Target, an ester cyclase from unclassified Sorangiineae: MTTQAFTVENFAQFWAKPDASLVAHAVTEDVVGHWPGTEEPARGVVAYAARIAQVLALVPDLSLEVLEHAIHHDLLFIRWMARGTGAKGPFTLNGIDRIRLRDGRVAENVIVFDTLRFREVVGAPVPYAGQLRPEPPQATLATSSV

Starting design, an antibody Fv (H: is the heavy chain, L: the light chain, each numbered sequentially): VH: DVQLQESGPGLVKPSQSLSLTCSVTGYSDDSGYISNWIRQFPGNKLEWMGYIFWDDNTYYNPSLKNRVSITRDTSKNQFFLKLNSVTAEDTARYYCTRRDRGISYWGQGTLVTVSA VL: DIVMTQSQKFMSTSVGDRVSITCKASQNIELYLAWYQQKPGQSPKLLIYSASRRYTGVPDRFTGSGSGTDFTLTINNMKSEDLADYFCQQLLLPPLTFGAGTKLELK

Computed backbone of the complex, before any changes:
């Protein structure tokens, strides 16, 4: 068990310098992550951490900045701005995480952002929970312009 | 340059506790790192013992059956290992490490022998 | 626990050879894999982190490749100072387990 309840500051600190190996102690064993544009949620610590690792493999310099938040009972709503480098160069993307806490740890996270924009700026679809590995961005114009 | 140095007794009697200190120099970040204890047995097998986060949250290897605790003192940039109820099977070289975004910095290791 | 398997305990090689050491994870660890070199009497030294990123000062003859469950450390143009034990470690989920190691030896 963690000794501290998960907070928006913990979210901000994690996403300023993200590392999927830090996820395991912030979430419940049965955590569920709902990522937009995917059919199945990531269920359990392994799948949840792997989904975050997959996104970071697509956008290695990804960071999220918290713009505003709200707290309602065991729910934490966080609006954020993502920054990173994708197929067409540097990008920003807005989104929201709705986190449900249990015993001070993340038990469920519903993630919302524009998946069409994600695909456009990253050059690949949002990773999903199955065995599919995200392909590296394959935009010919981005690779040939280097 | 980041440097880690283990210190503590090299000989411990069975049933007592093993206590080690890791002193870290050349590292200035106050968040986003993980501090680990790892041991290497005779025959070269490496075993991760546990880690402590910069915010004092810990995780331990279940194989140690709750005998291990890891703590830290941020004012001295140190972290500590305590292993209770030791037996001869705990004889190993003990390493401390610090990891930051995939990069692991290792101490030189200290041999601890558990013997009557 | 994620089991890390290095199927070859020993490998015989010669100076100048290309050597490939494998490491297999029992479940998907994405890119959260490190390779270490250990010479007698020394601590493990980081060679590769994040599966393929070479640590500072590591010669470019060392390359890491793979993702998910299958990983390879390749040494091009083997040198005598590369005779050592090589370990992989997964870094995604605790316990942060190591492979059993691969020792490179001269033929």
């Amino acid at each position: 068990m963690t000794t501290q309840a998960f907070t928006v500051e913990n979210f901000a600190q994690f996403w300023a310098k993200p590392d999927a190996s830090l996820v395991a102690h912030a979430v419940t064993e049965d955590v569920v992550g709902h990522w937009p544009g995917t059919e199945e949620p990531a269920r359990g610590v392994v799948a949840y951490a792997a989904r975050i690792a997959q996104v970071l493999a697509l956008v290695p310099d990804l960071s999220l900045e918290v713009l505003e938040h709200a707290i309602h009972h065991d729910l934490l709503f966080i609006r954020w701005m993502a920054r990173g480098t994708g197929a067409k160069g540097p990008f920003t993307l807005n989104g929201i995480d709705r986190i449900r806490l249990r015993d001070g740890r993340v038990a469920e996270n519903v993630i919302v952002f524009d998946t069409l924009r994600f695909r456009e700026v990253v050059g690949a679809p949002v990773p999903y929970a199955g065995q599919l590995r995200p392909e590296p961005p394959q935009a010919t114009l981005a690779t040939s312009s280097v | 340059d980041v440097q880690l140095q283990e210190s503590g007794p090299g000989l411990v009697k069975p049933s007592q506790s093993l206590s080690l200190t890791c002193s870290v120099t050349g590292y200035s970040d106050d968040s986003g790192y993980i501090s680990n204890w790892i041991r290497q047995f005779p025959g070269n097998k490496l075993e991760w013992m546990g880690y402590i986060f910069w915010d004092d949250n810990t995780y331990y290897n279940p194989s140690l059956k709750n005998r291990v605790s890891i703590t830290r003192d941020t004012s001295k940039n140190q972290f500590f290992l305590k292993l209770n109820s030791v037996t001869a099977e705990d004889t190993a070289r003990y390493y401390c490490t610090r990891r930051d975004r995939g990069i692991s910095y290792w101490g030189q290791g200290t041999l601890v022998t558990v013997s009557a | 626990d994620i089991v890390m398997t290095q199927s070859q305990k020993f490998m015989s090689t010669s100076v100048g050879d290309r050597v490939s050491i494998t490491c297999k994870a029992s479940q998907n660890i994405e890119l959260y894999l490190a390779w270490y070199q250990q010479k007698p009497g020394q601590s493990p030294k980081l060679l590769i982190y994040s599966a393929s990123r070479r640590y500072t000062g590591v010669p470019d003859r060392f390359t890491g490749s793979g993702s998910g469950t299958d990983f390879t450390l390749t040494i091009n143009n083997m040198k005598s100072e590369d005779l050592a034990d090589y370990f992989c470690q997964q870094l995604l989920l605790p316990p942060l387990t190591f492979g059993a190691g691969t020792k490179l030896e001269l033929k």

Every structure and every effect described here is computed by a structural model, not measured; the effects are likely, but remain unverified.

## Candidate 1: H:R101G

The starting design is the first reference. In its CDR-H3, H:Arg101 lies against Lys17 of the target. The substitution R101G removes the whole side chain. Can the loop do without it?

Result: the modelled interface deteriorates sharply, so the reference stays. The model gives no trustworthy placement for H:Gly101, so no new contacts can be described. A likely reason is that glycine has no side chain to cover Lys17, and it also makes the loop more flexible.

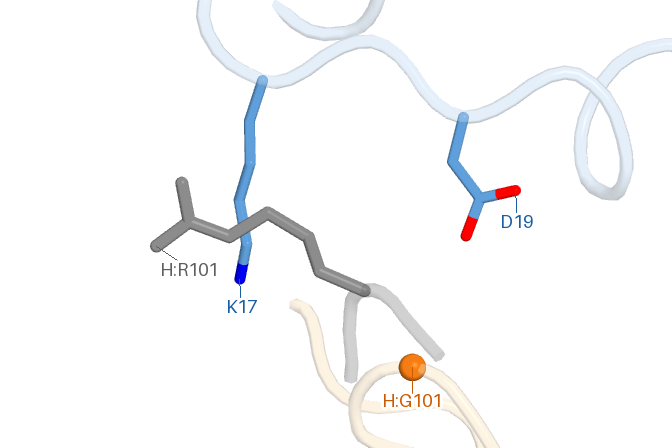
H:R101G near target residues Lys17 and Asp19, with the old side chain in gray, the new residue in orange, the target in blue, and the variant laid onto the earlier design's pose. In every panel, a dashed line is a polar contact in that particular model; the text counts only contacts that most of the models share.

## Candidate 2: H:N57S

H:Asn57, in CDR-H2, packs against the target's His25. N57S keeps a small polar group but shortens the side chain. Is the shorter version enough?

Result: the substitution is predicted to be deleterious, and the reference is unchanged. Where H:Ser57 would sit is uncertain. Serine offers less surface to lay against His25, which may be the cost.

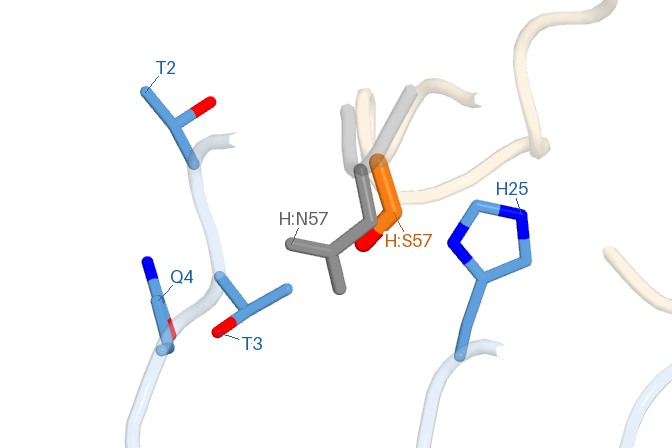
H:N57S, with target residues Thr2, Thr3, Gln4 and His25 drawn.

## Candidate 3: H:S31T, H:D55N, H:R101K and L:L92Y

Four substitutions arrive together. H:Ser31 (CDR-H1) grazes target Lys17, and H:Asp55 (CDR-H2) grazes Gln4 and His25. H:Arg101 packs on Lys17, while L:Leu92, in CDR-L3, packs on Ala20. R101K preserves the positive charge and L92Y brings in an aromatic ring. Does the combination hold?

Result: the predicted effect is strongly negative, and the reference carries on. None of the four new residues is placed reliably. The contacts cannot say which change does the harm, though the two at H:101 and L:92 replace the residues with the firmer contacts.

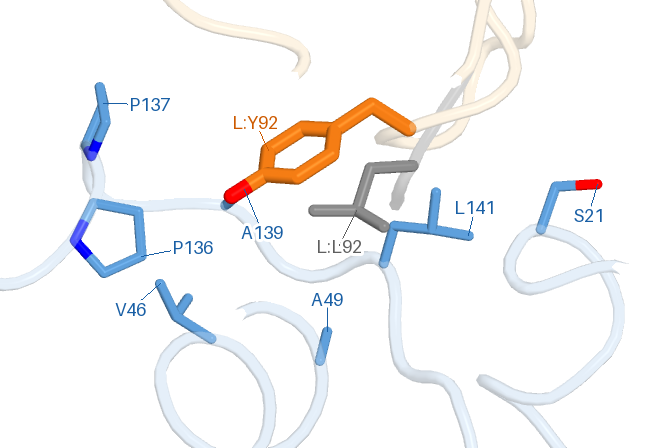
L:L92Y, one of the four substitutions, near target residues Ser21, Val46, Ala49, Pro136, Pro137, Ala139 and Leu141.

## Candidate 4: L:L92R

Here L:Leu92 changes alone. It packs on the target's Ala20, and L92R swaps its oily side chain for a long, positively charged one. Will this part of the target accept a charge?

Result: the modelled interface becomes much worse, and the reference is kept. L:Arg92 has no dependable position. The surroundings are rich in alanine and valine, which offer a charged group little in return, so polarity is the probable problem.

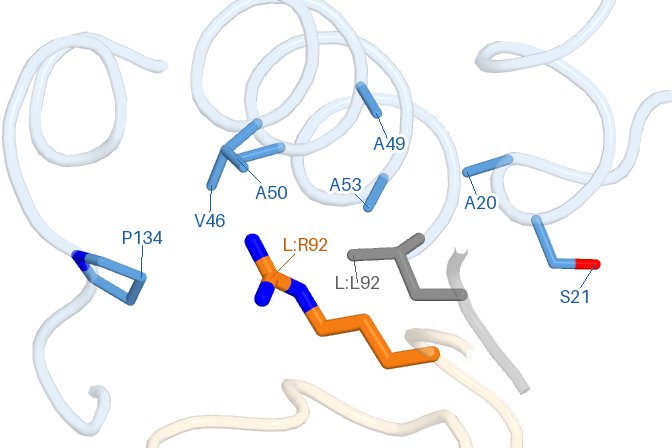
L:L92R, with target residues Ala20, Ser21, Val46, Ala49, Ala50, Ala53 and Pro134 drawn.

## Candidate 5: L:L92H

The same CDR-L3 leucine, with the same packing on target Ala20, now becomes histidine. L92H is polar and aromatic, but smaller than arginine. Is a milder polar residue tolerated?

Result: L92H is predicted to be strongly deleterious, and the reference does not move. Again the model cannot settle the new side chain. Arginine and histidine differ in size and shape but share polarity, which suggests that this spot prefers a non-polar residue.

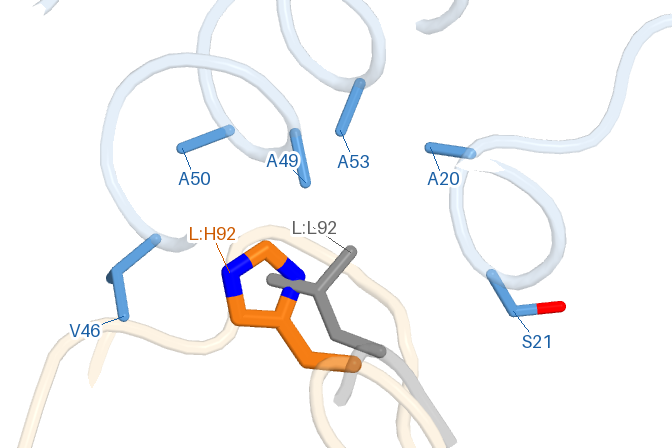
L:L92H near target residues Ala20, Ser21, Val46, Ala49, Ala50 and Ala53, with the variant laid onto the earlier design's pose.

## Candidate 6: L:Q27L

L:Gln27, in CDR-L1, only brushes Val46 of the target. Q27L replaces a polar side chain with an oily one of similar length. Does a better chemical match to valine pay off?

Result: the substitution is predicted to be neutral, and the reference is retained. L:Leu27 does settle against Val46, as two non-polar side chains might. The added contact seems too small, or too far out on the edge, to matter much.

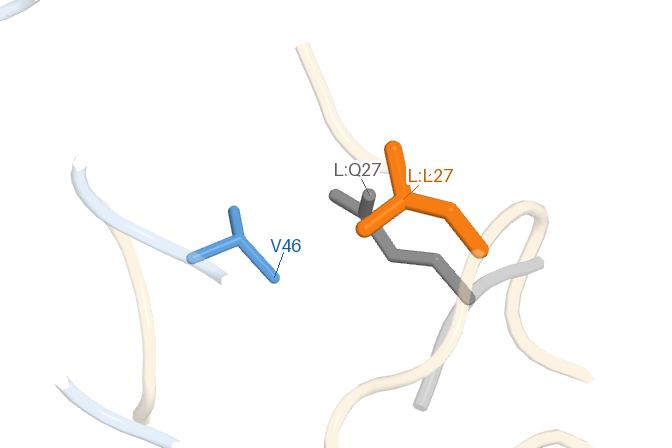
L:Q27L beside target residue Val46.

## Candidate 7: H:R101W

Back in CDR-H3, H:Arg101 packs on target Lys17. R101W trades it for a large, uncharged aromatic side chain. Can bulk replace arginine?

Result: the predicted effect is negative, and large; the reference stands. No clear position emerges for H:Trp101. With glycine also failing here in the model, neither an absent side chain nor a broad ring seems to do the job of arginine's long, slender one.

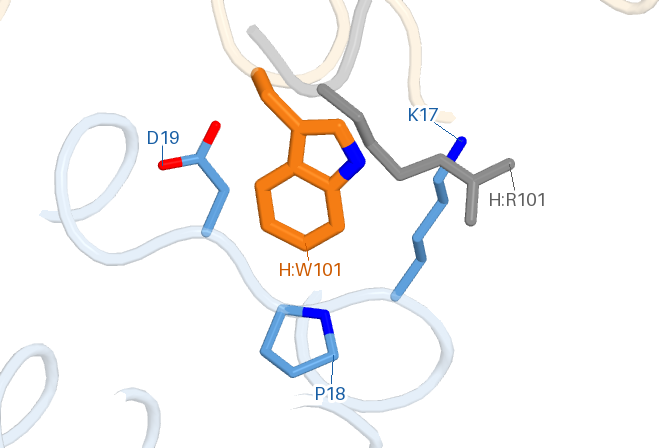
H:R101W, with target residues Lys17, Pro18 and Asp19 drawn.

## Candidate 8: H:Y51W, H:F53H, L:N28A and L:L31I

Two CDR-H2 and two CDR-L1 residues change at once. H:Phe53 packs on the target's Leu22 and His25. The other three have only glancing contacts: H:Tyr51 with Ser21, L:Asn28 with Arg133 and L:Leu31 with Ala57. Does the set improve the fit?

Result: the modelled interface deteriorates severely, leaving the reference in place. All four new side chains are poorly resolved. F53H is a plausible contributor, because histidine is more polar than the phenylalanine that covered Leu22, but nothing here isolates it.

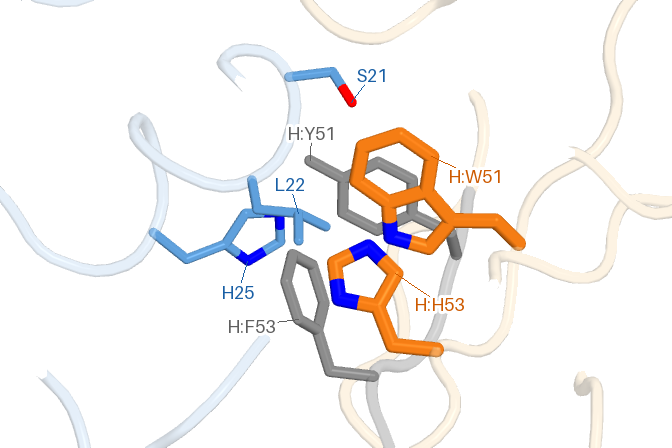
H:F53H and H:Y51W, two of the four substitutions, near target residues Ser21, Leu22 and His25.

## Candidate 9: H:G102A

H:Gly102, in CDR-H3, sits close enough to graze target Asp19. G102A adds a single methyl group. Does so small a change register?

Result: it does, as a predicted loss, and the reference remains. The model is unsure where the altered loop lies. Glycine can adopt backbone shapes that alanine cannot, so the substitution may disturb the loop that holds H:Arg99 and H:Asp100 near the target.

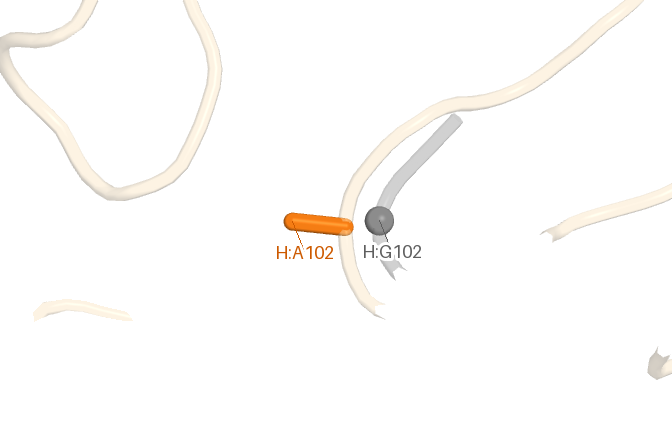
H:G102A, with no target residue close enough to be drawn.

## Candidate 10: H:R101E and L:Y32M

H:Arg101 packs on target Lys17. L:Tyr32, in CDR-L1, packs on Ala20, Ser21 and Ala53 and makes a side-chain hydrogen bond to the backbone of Ala20. R101E reverses a charge, while Y32M gives up both the ring and its hydroxyl. Can the interface absorb both?

Result: the pair is predicted to be strongly deleterious, so the reference persists. Neither new residue is placed with confidence. Since other replacements of H:Arg101 do similar damage alone, R101E could account for much of this; the share due to Y32M is unknown.

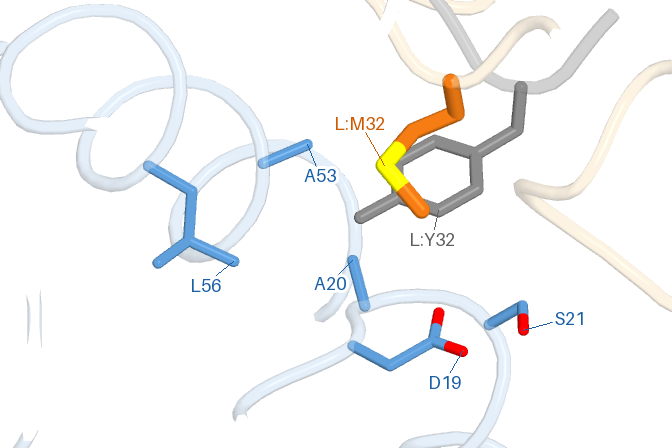
L:Y32M, one of the two substitutions, near target residues Asp19, Ala20, Ser21, Ala53 and Leu56.

## Candidate 11: H:Y51L, H:D55F, L:E30N and L:L93D

L:Glu30 (CDR-L1) packs on target Ala50, Ala53 and Gln54 and hydrogen-bonds to Gln54. L:Leu93 (CDR-L3) packs on Val46. H:Tyr51 and H:Asp55 merely skim the target, at Ser21 and at Gln4 and His25. What happens when all four change?

Result: the predicted effect is strongly negative, with no change of reference. The model finds no settled arrangement for the new residues. L93D puts a negative charge where leucine met valine, a poor match on paper, yet the blame cannot be divided.

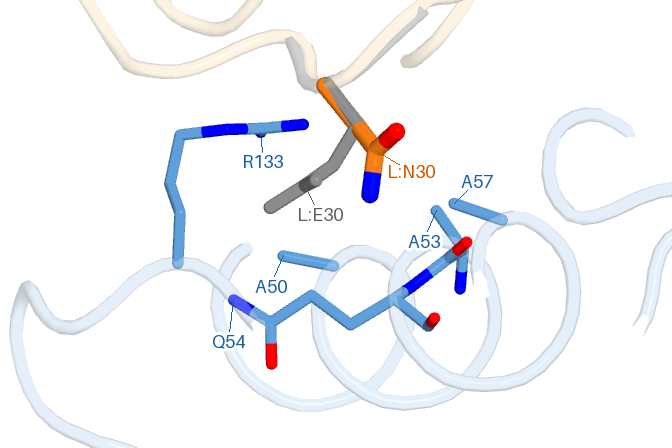
L:E30N, one of the four substitutions, near target residues Ala50, Ala53, Gln54, Ala57 and Arg133, laid onto the earlier design's pose.

## Candidate 12: H:D29T and H:N57L

H:Asp29, in CDR-H1, forms a salt bridge with target Lys17, and H:Asn57 packs on His25. D29T removes the negative charge; N57L makes an amide into an oily side chain. Can the heavy chain spare both?

Result: the modelled interface worsens greatly, and the reference holds. Neither replacement has a reliable position. Losing the charge pair with Lys17 is one likely cost, but the two effects are not separated.

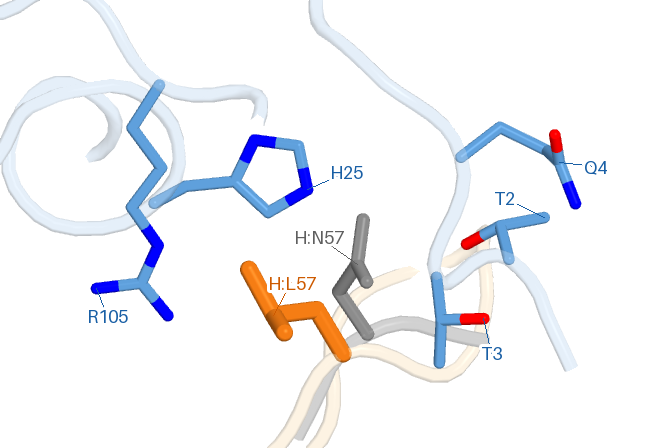
H:N57L, one of the two substitutions, with target residues Thr2, Thr3, Gln4, His25 and Arg105 drawn.

## Candidate 13: H:Y59L and L:L93V

H:Tyr59, in CDR-H2, has no steady contact with the target, whereas L:Leu93 packs on Val46. Y59L exchanges a large aromatic residue for a smaller oily one, and L93V trims a non-polar side chain slightly. Do these swaps help?

Result: the pair is predicted to be highly beneficial and becomes the new reference. H:Leu59 now packs on target Ala24 and His25, and L:Val93 on Val45 and Val46. L:Ile2 and L:Gln27 also reach Val46, and L:Leu92 reaches Ala49. In exchange, H:Asp29 and H:Asp100 lose their salt bridges with Lys17. More non-polar packing probably outweighs those losses, though the two substitutions are never tested apart.

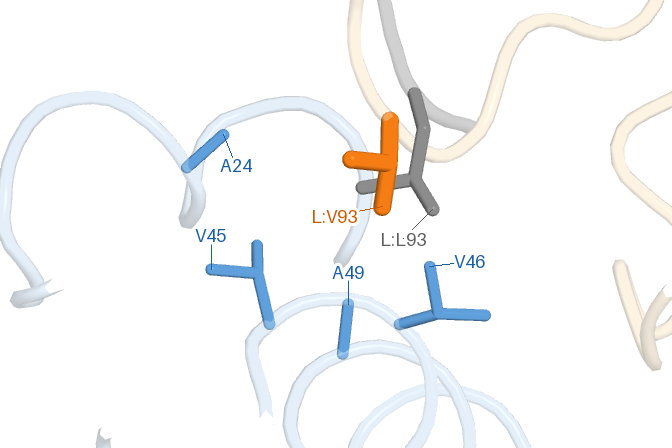
L:L93V, one of the two substitutions, near target residues Ala24, Val45, Val46 and Ala49.

## Candidate 14: H:D55G

In the new reference, H:Asp55 of CDR-H2 barely meets target His25. D55G deletes the charged side chain. Is anything lost with it?

Result: the modelled interface improves, and this candidate takes over as the reference. H:Gly55 has no steady contact of its own, but the whole pose shifts. H:Ile34 gains packing on Asp19, and H:Tyr51 packs on Ser21 and hydrogen-bonds to its backbone. L:Tyr32 leaves Ser21, and L:Leu92 leaves Ala20. The benefit therefore seems indirect: a side chain that contributed little is gone, and its neighbors settle differently.

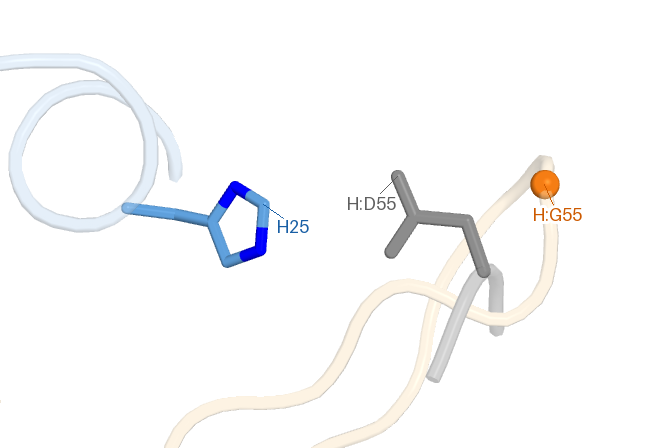
H:D55G beside target residue His25.

## Candidate 15: H:F53Y, L:E30I, L:L31T and L:Y32T

H:Phe53 packs on target Leu22 and His25. L:Glu30 packs on Ala50, Ala53 and Gln54, with a hydrogen bond to Gln54. L:Tyr32 packs on Ala20 and Ala53, and L:Leu31 grazes Ala57. F53Y adds a hydroxyl, E30I removes a charge, and L31T and Y32T install small polar residues. What is the net effect?

Result: the four together are predicted to be beneficial, and the reference moves to this design. H:Tyr53 keeps its packing and gains a hydrogen bond to His25. L:Ile30 keeps its packing without the hydrogen bond, L:Thr31 still grazes Ala57, and L:Thr32 only skims Ala53. Elsewhere, H:Asp100 packs on Lys17, L:Arg53 on Pro60 and L:Leu96 on Ser21, while L:Gln27, L:Val93 and L:Pro94 lose contacts with Val46, Val45 and Ala24 respectively. The tyrosine's added polar contact is a plausible help, but no single substitution can claim the gain.

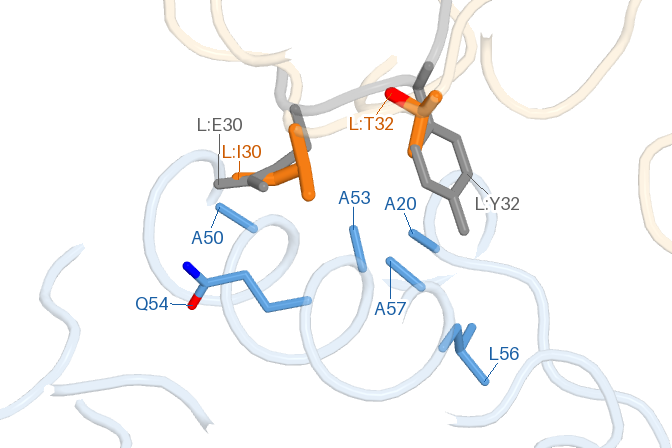
L:E30I and L:Y32T, two of the four substitutions, near target residues Ala20, Ala50, Ala53, Gln54, Leu56 and Ala57.

## Candidate 16: H:Y51K and L:L96I

H:Tyr51 now packs on target Ser21 and Leu22 and hydrogen-bonds to the backbone of Ser21. L:Leu96, in CDR-L3, packs on Ser21. Y51K exchanges a ring for a flexible charged chain, and L96I only reshapes an oily one. Is this an even trade?

Result: the predicted effect is negative, so the reference stays put. H:Lys51 keeps the backbone hydrogen bond, adds another to Ser21 itself and still packs on Leu22. However, L:Ile96 only touches Ser21 lightly, H:Asn57 leaves His25 and H:Leu59 leaves Ala24. Lost packing may outweigh the extra hydrogen bond; which substitution causes it is unclear.

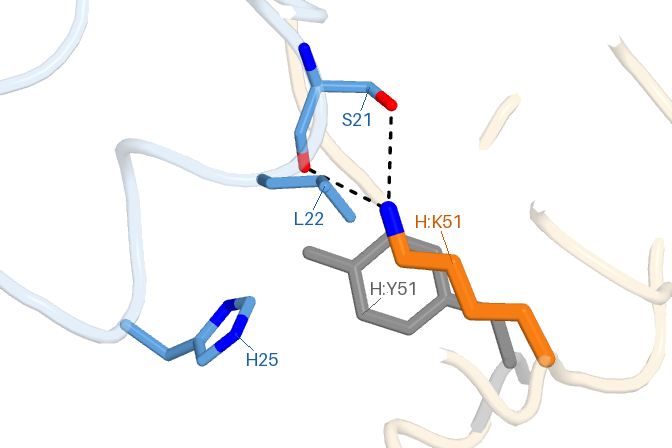
H:Y51K, one of the two substitutions, near target residues Ser21, Leu22 and His25.

## Candidate 17: L:T32S

L:Thr32, in CDR-L1, just skims target Ala53. T32S removes one methyl group and keeps the hydroxyl. Does the methyl matter?

Result: the substitution is predicted to be neutral, and the reference is not replaced. L:Ser32 skims Ala53 in the same way. With so little contact before or after, a small difference in size has little to act on.

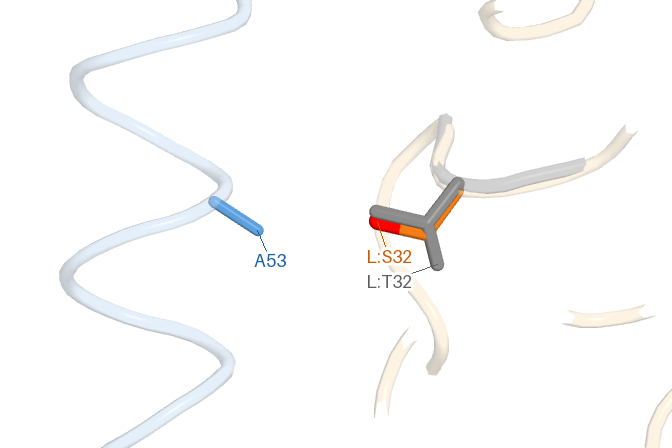
L:T32S beside target residue Ala53.

## The best design

The overall best is the design from candidate 15, predicted to be far better than the start. It carries H:F53Y, H:D55G, H:Y59L, L:E30I, L:L31T, L:Y32T and L:L93V: VH: DVQLQESGPGLVKPSQSLSLTCSVTGYSDDSGYISNWIRQFPGNKLEWMGYIYWGDNTLYNPSLKNRVSITRDTSKNQFFLKLNSVTAEDTARYYCTRRDRGISYWGQGTLVTVSA VL: DIVMTQSQKFMSTSVGDRVSITCKASQNIITTLAWYQQKPGQSPKLLIYSASRRYTGVPDRFTGSGSGTDFTLTINNMKSEDLADYFCQQLLVPPLTFGAGTKLELK

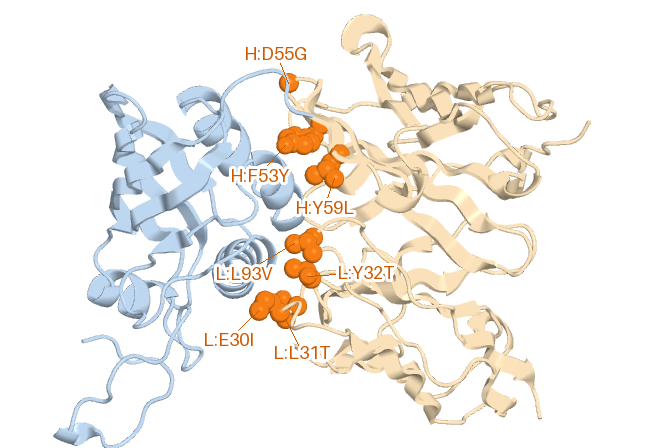
The whole final complex, with the target in pale blue, the binder in pale orange and the side chains that differ from the start as orange spheres.

## What this target wants from a binder

The predictions favor a heavy chain that combines charge with packing. In the best model, H:Arg99 pairs with target Asp19 and H:Asp100 with Lys17; neither was varied, so their importance is inferred from contacts alone. H:101 favors arginine: glycine and tryptophan are each strongly unfavorable alone, and lysine and glutamate appear only in failing combinations. H:102 favors glycine over alanine.

Around Leu22 and His25, the model favors an aromatic residue at H:53, with tyrosine in the best design, and asparagine at H:57. Leucine at H:59 belongs to a strongly favorable pair. Glycine suits H:55. Tyrosine looks preferable at H:51, although its replacements were all tested in company.

The light chain meets a mostly non-polar surface of alanines and valines. Leucine fits at L:92, where arginine and histidine should be avoided. Valine at L:93 and isoleucine at L:30 suit their surroundings, but their separate contributions are unknown. L:32 accepts threonine or serine equally, and L:27 showed no preference between glutamine and leucine in the starting design. Overall, the predictions favor small or medium oily side chains here, and advise against placing charge among them.